# Swaps in a nanobody against an archaeal 16S rRNA aminocarboxypropyltransferase

The target was an archaeal 16S rRNA aminocarboxypropyltransferase, an enzyme that modifies ribosomal RNA, and the binder was a nanobody (VHH).

Target sequence, possibly one domain of the protein: MELHVRYEGDDDPTKCTARKLARFDLTELHRTDRAAPRGVILNPHADQALSPADAPRAEDRGLVALDCSWESAERAMFTLGGIHRALPFLVAGNPVNFGRPMELTTVEALAAALCIFGQDAYAEEILSKFTWGHTFLELNEEPLRRYAECEDSAEVVAVQGEYLDRE

Starting nanobody: QVQLQESGGGLVQPGGSLRLSCAASGSIFDLPNMGWYRQDPGKGRELVALIADNGFIFYAGSVKGRFTISRDNAKNTVYLEMSSLKPEDTAVYYCNAMKALDLLNAKYFWGQGTQVTVSS

Predicted starting complex, target first:
């Protein structure tokens, strides 16, 4: 499964997770919507949750994370081709947003999608580039396992409801 | 440099209780995210509980409802109250602290461990 990032930042004075993955040849960065493959697009504005049913499209056309502003992600619903999916409820393991719902880095978003697609070894590989990466999997072990057991988006939404009630 | 010192381990009967303490010394600023891990001989380290500086608390499924993590900021100490202990809780328990440097990097500190043994 090819990993891609639609990357908005022109200058990055700090190291972002997408850029670190690209330096290890684990993902490809795209600066324009036209350059990005029309695969499965991880977009928080999508109406449908990511599920295992999306795995064939991601394997055939690629998995694309958005590393851009909220507003740019909203525009991408109309300007970036492919199927757009929102990640279900997950908790951030990265040091800055530790413990916060849905405040995921790009590597966490890609790893979550890989886990939902049943590619846990690959998720571990990309997260291994970060000293905190394993913590993301530890915090989300149960929900990710249950999401991966679902057949479709409706089942994923039903499962995430159990975690949303605990906020 | 931060140093972590665990205490409170020991031998206990099944169904018993223990309280682990982790005292932090040295230069600690803004009390980092802290937690407990445990390890059986020949196995990998397992996350038990975490308490974040923002108030987030996590428990591993195997200990949820039986263990309680807390912190006393005035004493720079984190506690793990363990109740309803089972033989499978037998392990060396390590205190851990994690401080964010930025989105990519964190600094980790570990204690030397304290033995907990649950047997009849």
């Amino acid at each position: 499964m090819e990993l891609h990032v639609r990357y908005e930042g022109d200058d990055d004075p700090t190291k972002c997770t997408a850029r670190k993955l690209a330096r290890f040849d684990l993902t490809e960065l795209h600066r324009t919507d036209r350059a990005a493959p029309r695969g499965v697009i991880l977009n928080p504005h999508a109406d449908q949750a990511l599920s295992p049913a999306d795995a064939p499209r991601a394997e055939d056309r690629g998995l694309v994370a958005l590393d851009c502003s909220w507003e740019s992600a909203e525009r991408a619903m109309f300007t970036l081709g492919g199927i757009h999916r929102a990640l279900p409820f997950l908790v951030a393991g990265n040091p800055v947003n530790f413990g916060r719902p849905m405040e995921l880095t790009t590597v966490e978003a890609l790893a979550a999608a890989l886990c939902i697609f049943g590619q846990d070894a690959y998720a571990e590989e990309i997260l291994s580039k970060f000293t905190w990466g394993h913590t993301f999997l530890e915090l989300n072990e149960e929900p990710l396992r249950r999401y991966a057991e679902c057949e479709d988006s409706a089942e994923v939404v039903a499962v995430q409801g159990e975690y949303l009630d605990r906020e | 440099q931060v140093q972590l010192q665990e205490s409170g381990g020991g031998l206990v009967q099944p169904g018993g209780s223990l309280r682990l303490s982790c005292a932090a010394s040295g230069s600690i600023f803004d009390l980092p995210n802290m937690g407990w891990y445990r390890q059986d001989p020949g196995k990998g380290r397992e996350l038990v509980a975490l308490i974040a500086d923002n108030g987030f608390i996590f428990y591993a499924g195997s200990v949820k409802g039986r263990f309680t993590i807390s912190r006393d900021n005035a004493k720079n100490t984190v506690y793990l109250e363990m109740s309803s202990l089972k033989p499978e809780d037998t392990a060396v328990y390590y205190c851990n602290a994690m401080k964010a440097l930025d989105l990519l990097n964190a600094k980790y500190f570990w204690g030397q461990g304290t033995q907990v043994t649950v047997s009849s």

Residues were numbered sequentially along each chain, without an antibody scheme. The site on the target included a loop bearing Val91, Pro95, Val96, Phe98 and Gly99, a stretch running from Phe130 and Thr131 into the helical residues Trp132, His134, Thr135, Glu138 and Leu139, and a segment from Pro13 to Thr17.

Each candidate carried one swap and was compared with the baseline, the best design up to that point. Every structure and every verdict on binding here came from computation, and none was measured in an experiment.

## Phenylalanine 56 to glutamine

I'd call phenylalanine 56 to glutamine a predicted loser for binding the target. In CDR2, the ring had rested against target Val91, Phe98, Gly99 and Leu139. Glutamine traded those contacts for a hydrogen bond to the Gly99 backbone, and binder Asn54 lost its hydrogen bond to the backbone of target Phe98. The polar contact apparently could not repay the lost hydrophobic packing.

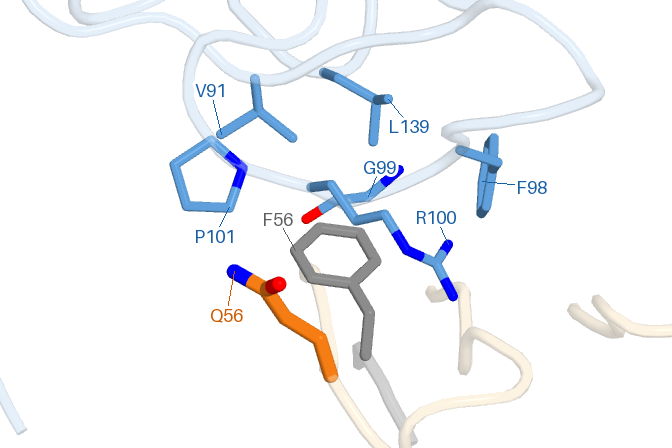
Phenylalanine 56 to glutamine, with the old side chain in gray, the new one in orange, and target residues including Val91, Phe98, Gly99 and Leu139 in blue. Here and below, any dashes link polar atoms that lie close in one sampled model; the discussion ignores those that don't recur across predictions.

## Leucine 104 to tyrosine

Predicted affinity for leucine 104 to tyrosine was compromised. This CDR3 leucine had touched target Lys15, Thr17 and Phe130, with a backbone hydrogen bond to Trp132. Tyrosine kept all but the Lys15 contact, reached target Pro13, Thr14, Cys16 and Lys20, and hydrogen-bonded to the Pro13 backbone. Binder Asn54 again lost its hydrogen bond. The wider footprint did not help, perhaps because fitting the larger ring disturbed the rest of the interface.

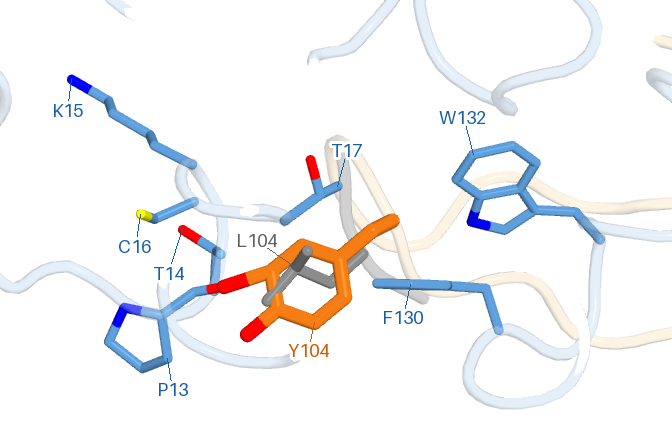
Leucine 104 to tyrosine, beside target Pro13 through Thr17, Phe130 and Trp132.

## Phenylalanine 56 to serine

When phenylalanine 56 to serine was introduced, the modelled complex was weaker. Serine only grazed target Gly99, giving up the ring's contacts with Val91, Phe98 and Leu139, and the hydrogen bond from binder Asn54 disappeared. A short polar side chain seemed unable to cover this greasy patch.

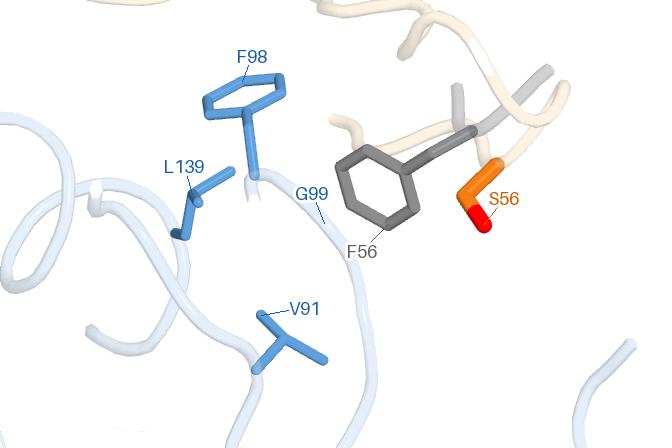
Phenylalanine 56 to serine, with target Val91, Phe98, Gly99 and Leu139.

## Leucine 104 to asparagine

The short version for leucine 104 to asparagine: likely no change in predicted binding. Asparagine let go of target Lys15, Thr17 and Trp132, but kept Phe130, met Lys20 and hydrogen-bonded to the Thr14 backbone. Binder Asp102 also came against target Thr14. This partly polar region appeared to accept an amide of about leucine's size. With nothing gained overall, the starting design remained the baseline.

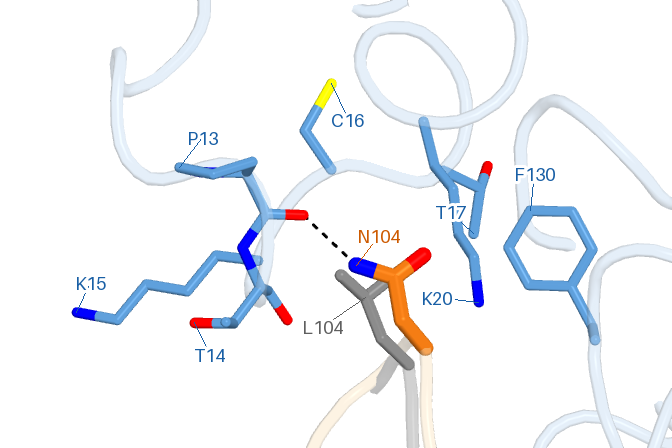
Leucine 104 to asparagine, near target Thr14, Lys15, Thr17, Lys20 and Phe130.

## Aspartate 102 to tryptophan

I'd call aspartate 102 to tryptophan a heavy loser for predicted binding. The CDR3 aspartate had only brushed target Pro95 and Val96, yet the tryptophan candidate could not be placed on the target with any confidence. There were therefore no new contacts to interpret. The bulky indole may have crowded the interface, or the aspartate may have helped shape the loop.

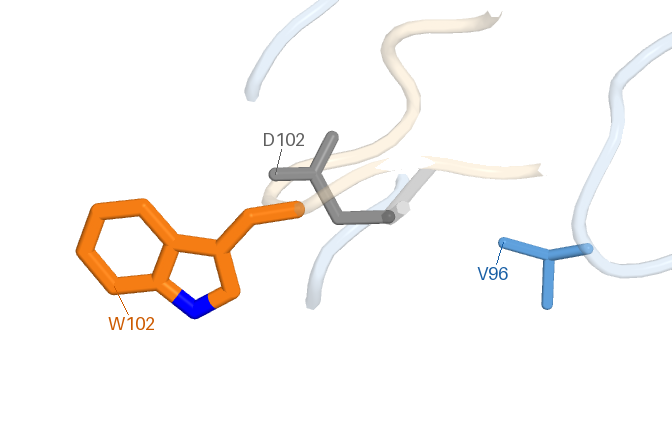
Aspartate 102 to tryptophan, with target Val96.

## Asparagine 33 to alanine

Predicted affinity for asparagine 33 to alanine was improved. This CDR1 position lay against target Phe98 both before and after, so the contacts alone did not explain the gain. Plausibly a methyl group suited the aromatic ring better than an amide, which is costly to strip of water. Ala33 was carried forward in the new baseline.

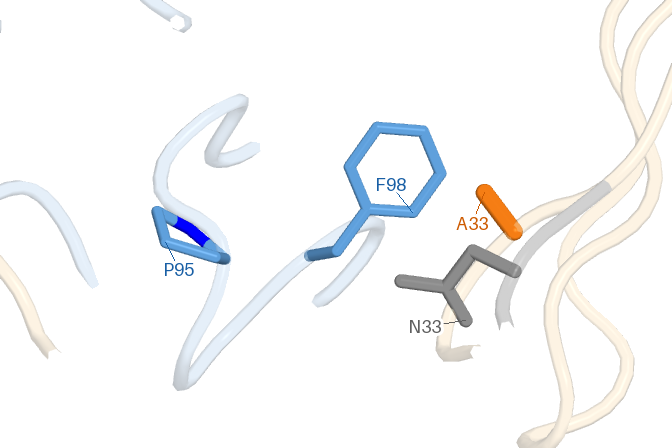
Asparagine 33 to alanine, beside target Pro95 and Phe98.

## Phenylalanine 56 to glutamine, with Ala33

When phenylalanine 56 to glutamine was introduced into this baseline, the computed complex was weaker. The ring had covered target Val91, Gly99 and Leu139, whereas glutamine made only glancing contact with Gly99 and Glu167. Binder Phe58 picked up target Val91 and Gly99, but binder Asn54 lost its hydrogen bond. The neighboring ring seemed unable to compensate fully.

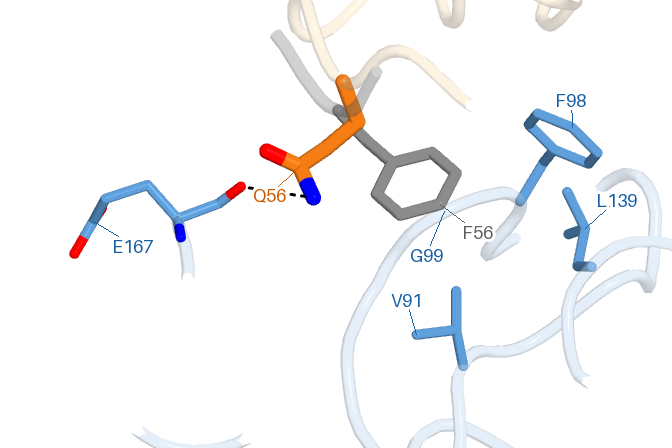
Phenylalanine 56 to glutamine, with target Val91, Phe98, Gly99, Leu139 and Glu167.

## Methionine 98 to lysine

The short version for methionine 98 to lysine: much worse binding was expected. The binder's CDR3 methionine had nestled against target Pro95 and Phe98. Lysine scarcely reached target Phe98 and Thr135, and binder Tyr108 lost its packing against target Trp132. Although similar in length to methionine, lysine ends in a charge, which was probably unwelcome beside these nonpolar rings.

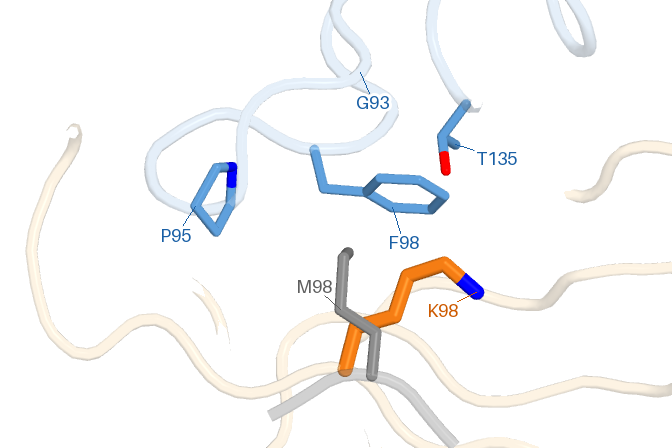
Methionine 98 to lysine, among target Gly93, Pro95, Phe98 and Thr135.

## Methionine 98 to valine

I'd call methionine 98 to valine a loser for modelled binding. Valine gave up target Pro95 and Phe98 and found no lasting contact in their place. Binder Phe56 also parted from target Leu139, and binder Leu104 from target Lys15. Being nonpolar was apparently not enough here without methionine's reach.

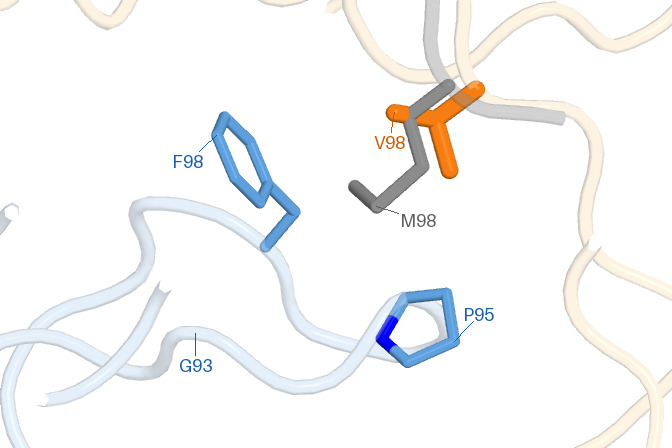
Methionine 98 to valine, with target Gly93, Pro95 and Phe98.

## Alanine 33 to glycine

Predicted affinity for alanine 33 to glycine was essentially unaltered. Without the methyl group, contact with target Phe98 became faint. Binder Asn54 lost its hydrogen bond and binder Phe56 left target Leu139, while binder Leu103 gained target Lys15 and Thr105. These shifts may have cancelled out. The result suggested that shedding the original amide had mattered more than having a methyl. Ala33 stayed.

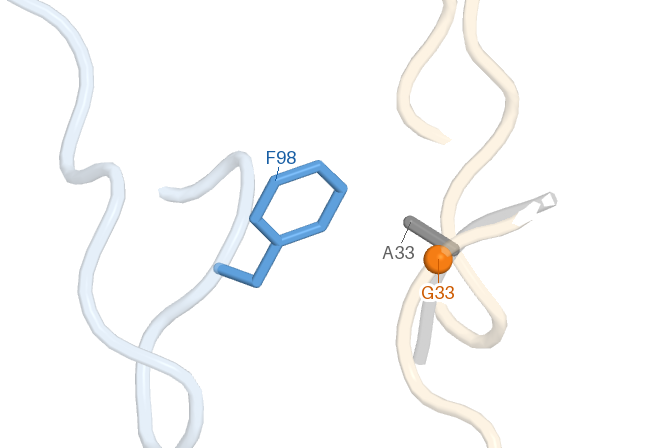
Alanine 33 to glycine, next to target Phe98.

## Alanine 106 to asparagine

With alanine 106 to asparagine, the predicted complex was weaker. The CDR3 alanine had sat against target Pro95 and Trp132, with a backbone hydrogen bond to Thr131. Asparagine still hydrogen-bonded to Thr131 but lost the nonpolar contacts. Binder Leu103 gained target Thr105, and binder Leu104 lost target Lys15. A larger, polar group seemed a poor fit beside the proline and indole rings.

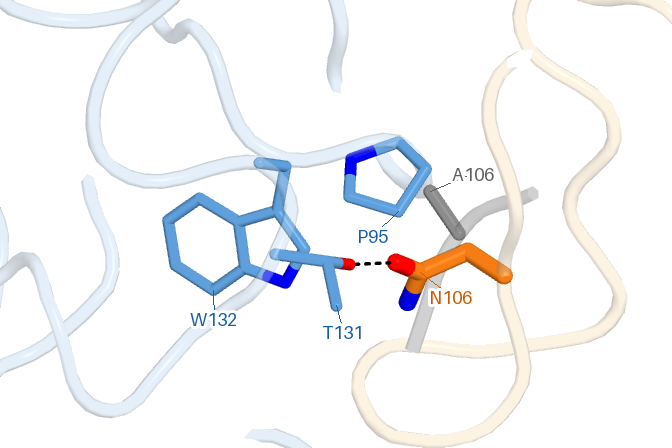
Alanine 106 to asparagine, with target Pro95, Thr131 and Trp132.

## Tyrosine 108 to threonine

The short version for tyrosine 108 to threonine: far worse predicted binding. This CDR3 tyrosine had leaned on target Trp132 and hydrogen-bonded to Thr135. Threonine held no consistent contact with the target, and a new one between binder Leu103 and target Lys15 did not make up the loss. The position probably needed a large side chain to reach the helix.

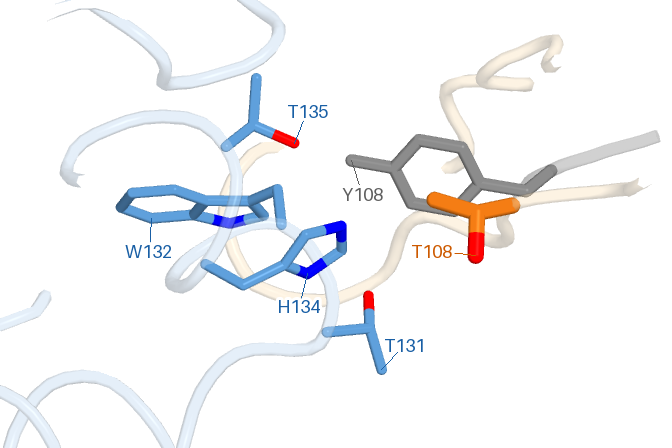
Tyrosine 108 to threonine, near target Thr131, Trp132, His134 and Thr135.

## Tyrosine 108 to phenylalanine

I'd call tyrosine 108 to phenylalanine a predicted winner for binding the target. Removing the hydroxyl cost the hydrogen bond to target Thr135, but the ring kept Trp132 and settled against His134 and Thr135. The binder's framework residue Tyr37 also met target Glu138. Together with the threonine result, this suggested that the ring was the useful part of tyrosine. Phe108 joined Ala33 in the baseline.

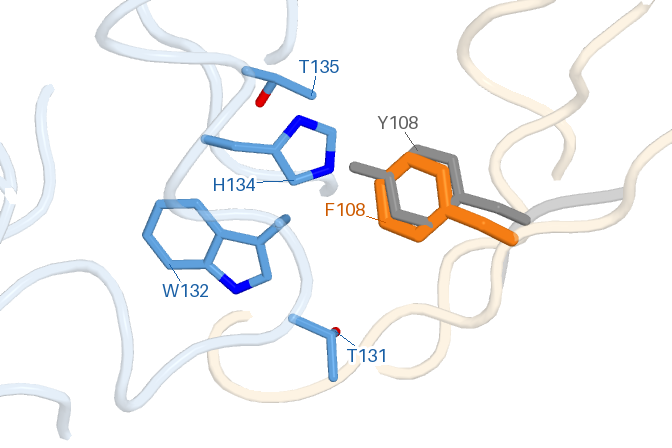
Tyrosine 108 to phenylalanine, near target Thr131, Trp132, His134 and Thr135.

## Phenylalanine 56 to serine, with Ala33 and Phe108

Computed affinity for phenylalanine 56 to serine was compromised on this baseline too. Contacts with target Val91, Phe98, Gly99 and Leu139 shrank to a light touch on Gly99, and binder Asn54 lost its hydrogen bond. Binder Phe58 took up target Val91 and Gly99, and binder Met98 reached target Thr135, but these adjustments apparently could not replace the ring.

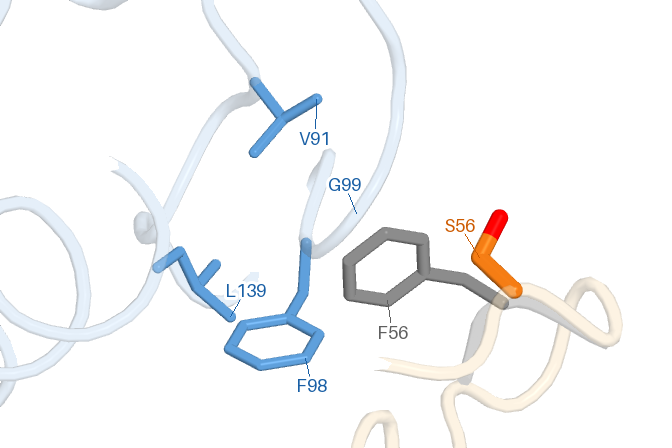
Phenylalanine 56 to serine, beside target Val91, Phe98, Gly99 and Leu139.

## Leucine 103 to glutamine

When leucine 103 to glutamine was introduced, the modelled complex was about as tight as before. The CDR3 leucine had contacted target Asn94 and Val96, with a backbone hydrogen bond to Trp132. Glutamine kept only Val96 and added Lys15, while binder Met98 gained target Thr135. This mixed surface seemed to tolerate either chemistry, and the baseline kept Leu103.

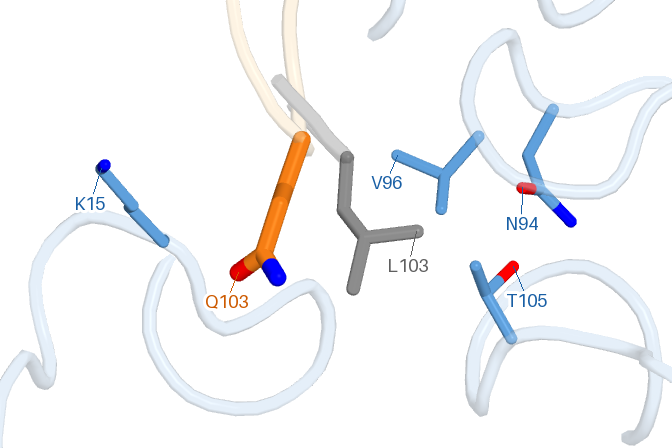
Leucine 103 to glutamine, with target Lys15, Asn94, Val96 and Thr105.

## Proline 32 to leucine

The short version for proline 32 to leucine: better binding was expected. In CDR1, proline had touched only target Pro95, whereas leucine spanned Pro95 and Phe98. Binder Met98 and Ala106 both lost contact with target Pro95. The longer hydrophobic side chain probably covered this loop well enough to outweigh those losses, though a freer backbone may also have helped. Leu32 entered the baseline.

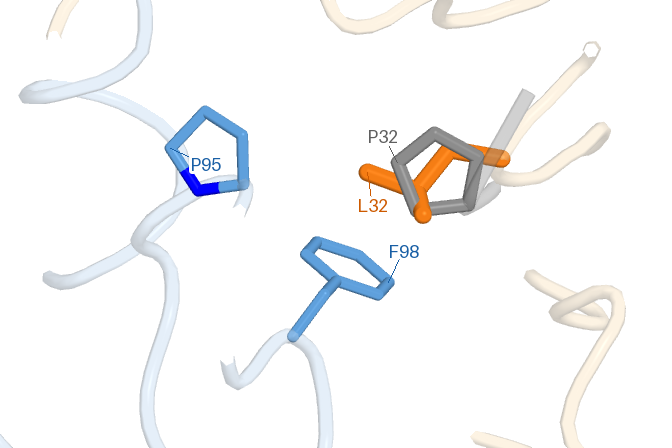
Proline 32 to leucine, beside target Pro95 and Phe98.

## Asparagine 105 to aspartate

I'd call asparagine 105 to aspartate neutral for predicted binding. The CDR3 asparagine had only skimmed target Pro95, Thr131 and Trp132. Aspartate did the same and came marginally within reach of target Lys20, seemingly too loosely for the opposite charges to help. The swap was not kept.

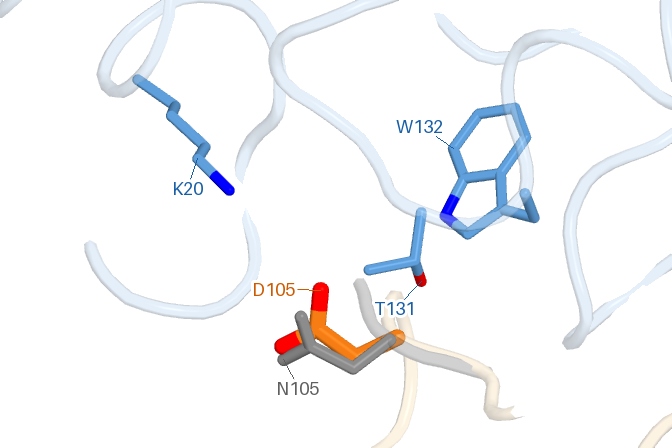
Asparagine 105 to aspartate, with target Lys20, Thr131 and Trp132.

## Alanine 106 to leucine

Predicted affinity for alanine 106 to leucine was compromised. Leucine preserved alanine's contact with target Trp132 and its backbone hydrogen bond to Thr131, and added Pro95, so the contacts did not account for the decline. Since asparagine had also fared worse, the position may have had little room for anything larger. Ala106 stayed.

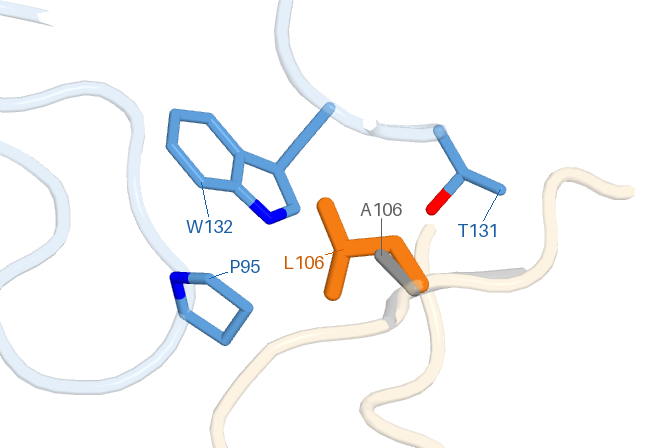
Alanine 106 to leucine, with target Pro95, Thr131 and Trp132.

## The final design

The best design combined asparagine 33 to alanine, tyrosine 108 to phenylalanine and proline 32 to leucine. Its predicted binding was far better than that of the starting nanobody, and its interface was modelled with confidence.

Final nanobody: QVQLQESGGGLVQPGGSLRLSCAASGSIFDLLAMGWYRQDPGKGRELVALIADNGFIFYAGSVKGRFTISRDNAKNTVYLEMSSLKPEDTAVYYCNAMKALDLLNAKFFWGQGTQVTVSS

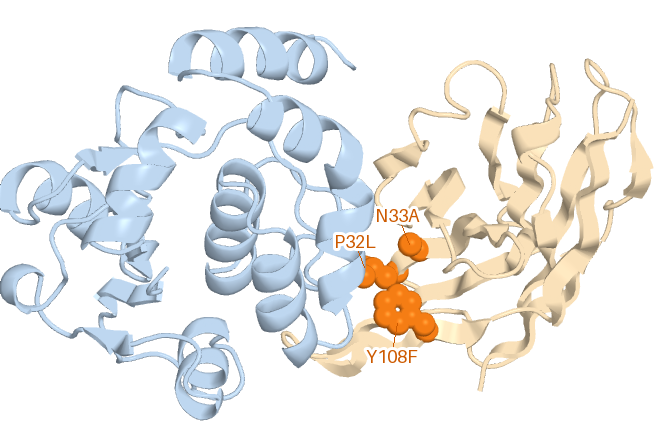
The whole final complex, with the target in pale blue, the binder in pale orange, and binder side chains Leu32, Ala33 and Phe108 as orange spheres.

## What this target wanted from a binder

The predictions favored nonpolar cover for the target loop around Pro95 and Phe98. On the binder, that meant leucine at 32, a very small residue at 33 and the long, uncharged methionine at 98. Binder Phe56 extended the cover to target Gly99 and Leu139, and outperformed glutamine and serine each time. Against target Trp132 and His134, the preference was for an aromatic ring at binder position 108, with phenylalanine ahead of tyrosine, and for a small alanine at 106.

The final model also had binder Leu50, Ala52 and Asn54 at target Phe98, binder Phe58 at target Leu139, and binder Tyr37 and Leu47 at target Glu138, although no swap tested these positions. Binder positions 103, 104 and 105 were more forgiving, accepting glutamine, asparagine and aspartate respectively with no clear predicted change.

The predictions argued against smaller polar residues at binder positions 56 and 108, a charged or short side chain at 98, added bulk at 106, and large aromatics at 102 or 104. Extra contacts or a new hydrogen bond did not by themselves improve a candidate. Each swap that was kept placed a suitably sized nonpolar side chain against one of the target's aromatic rings.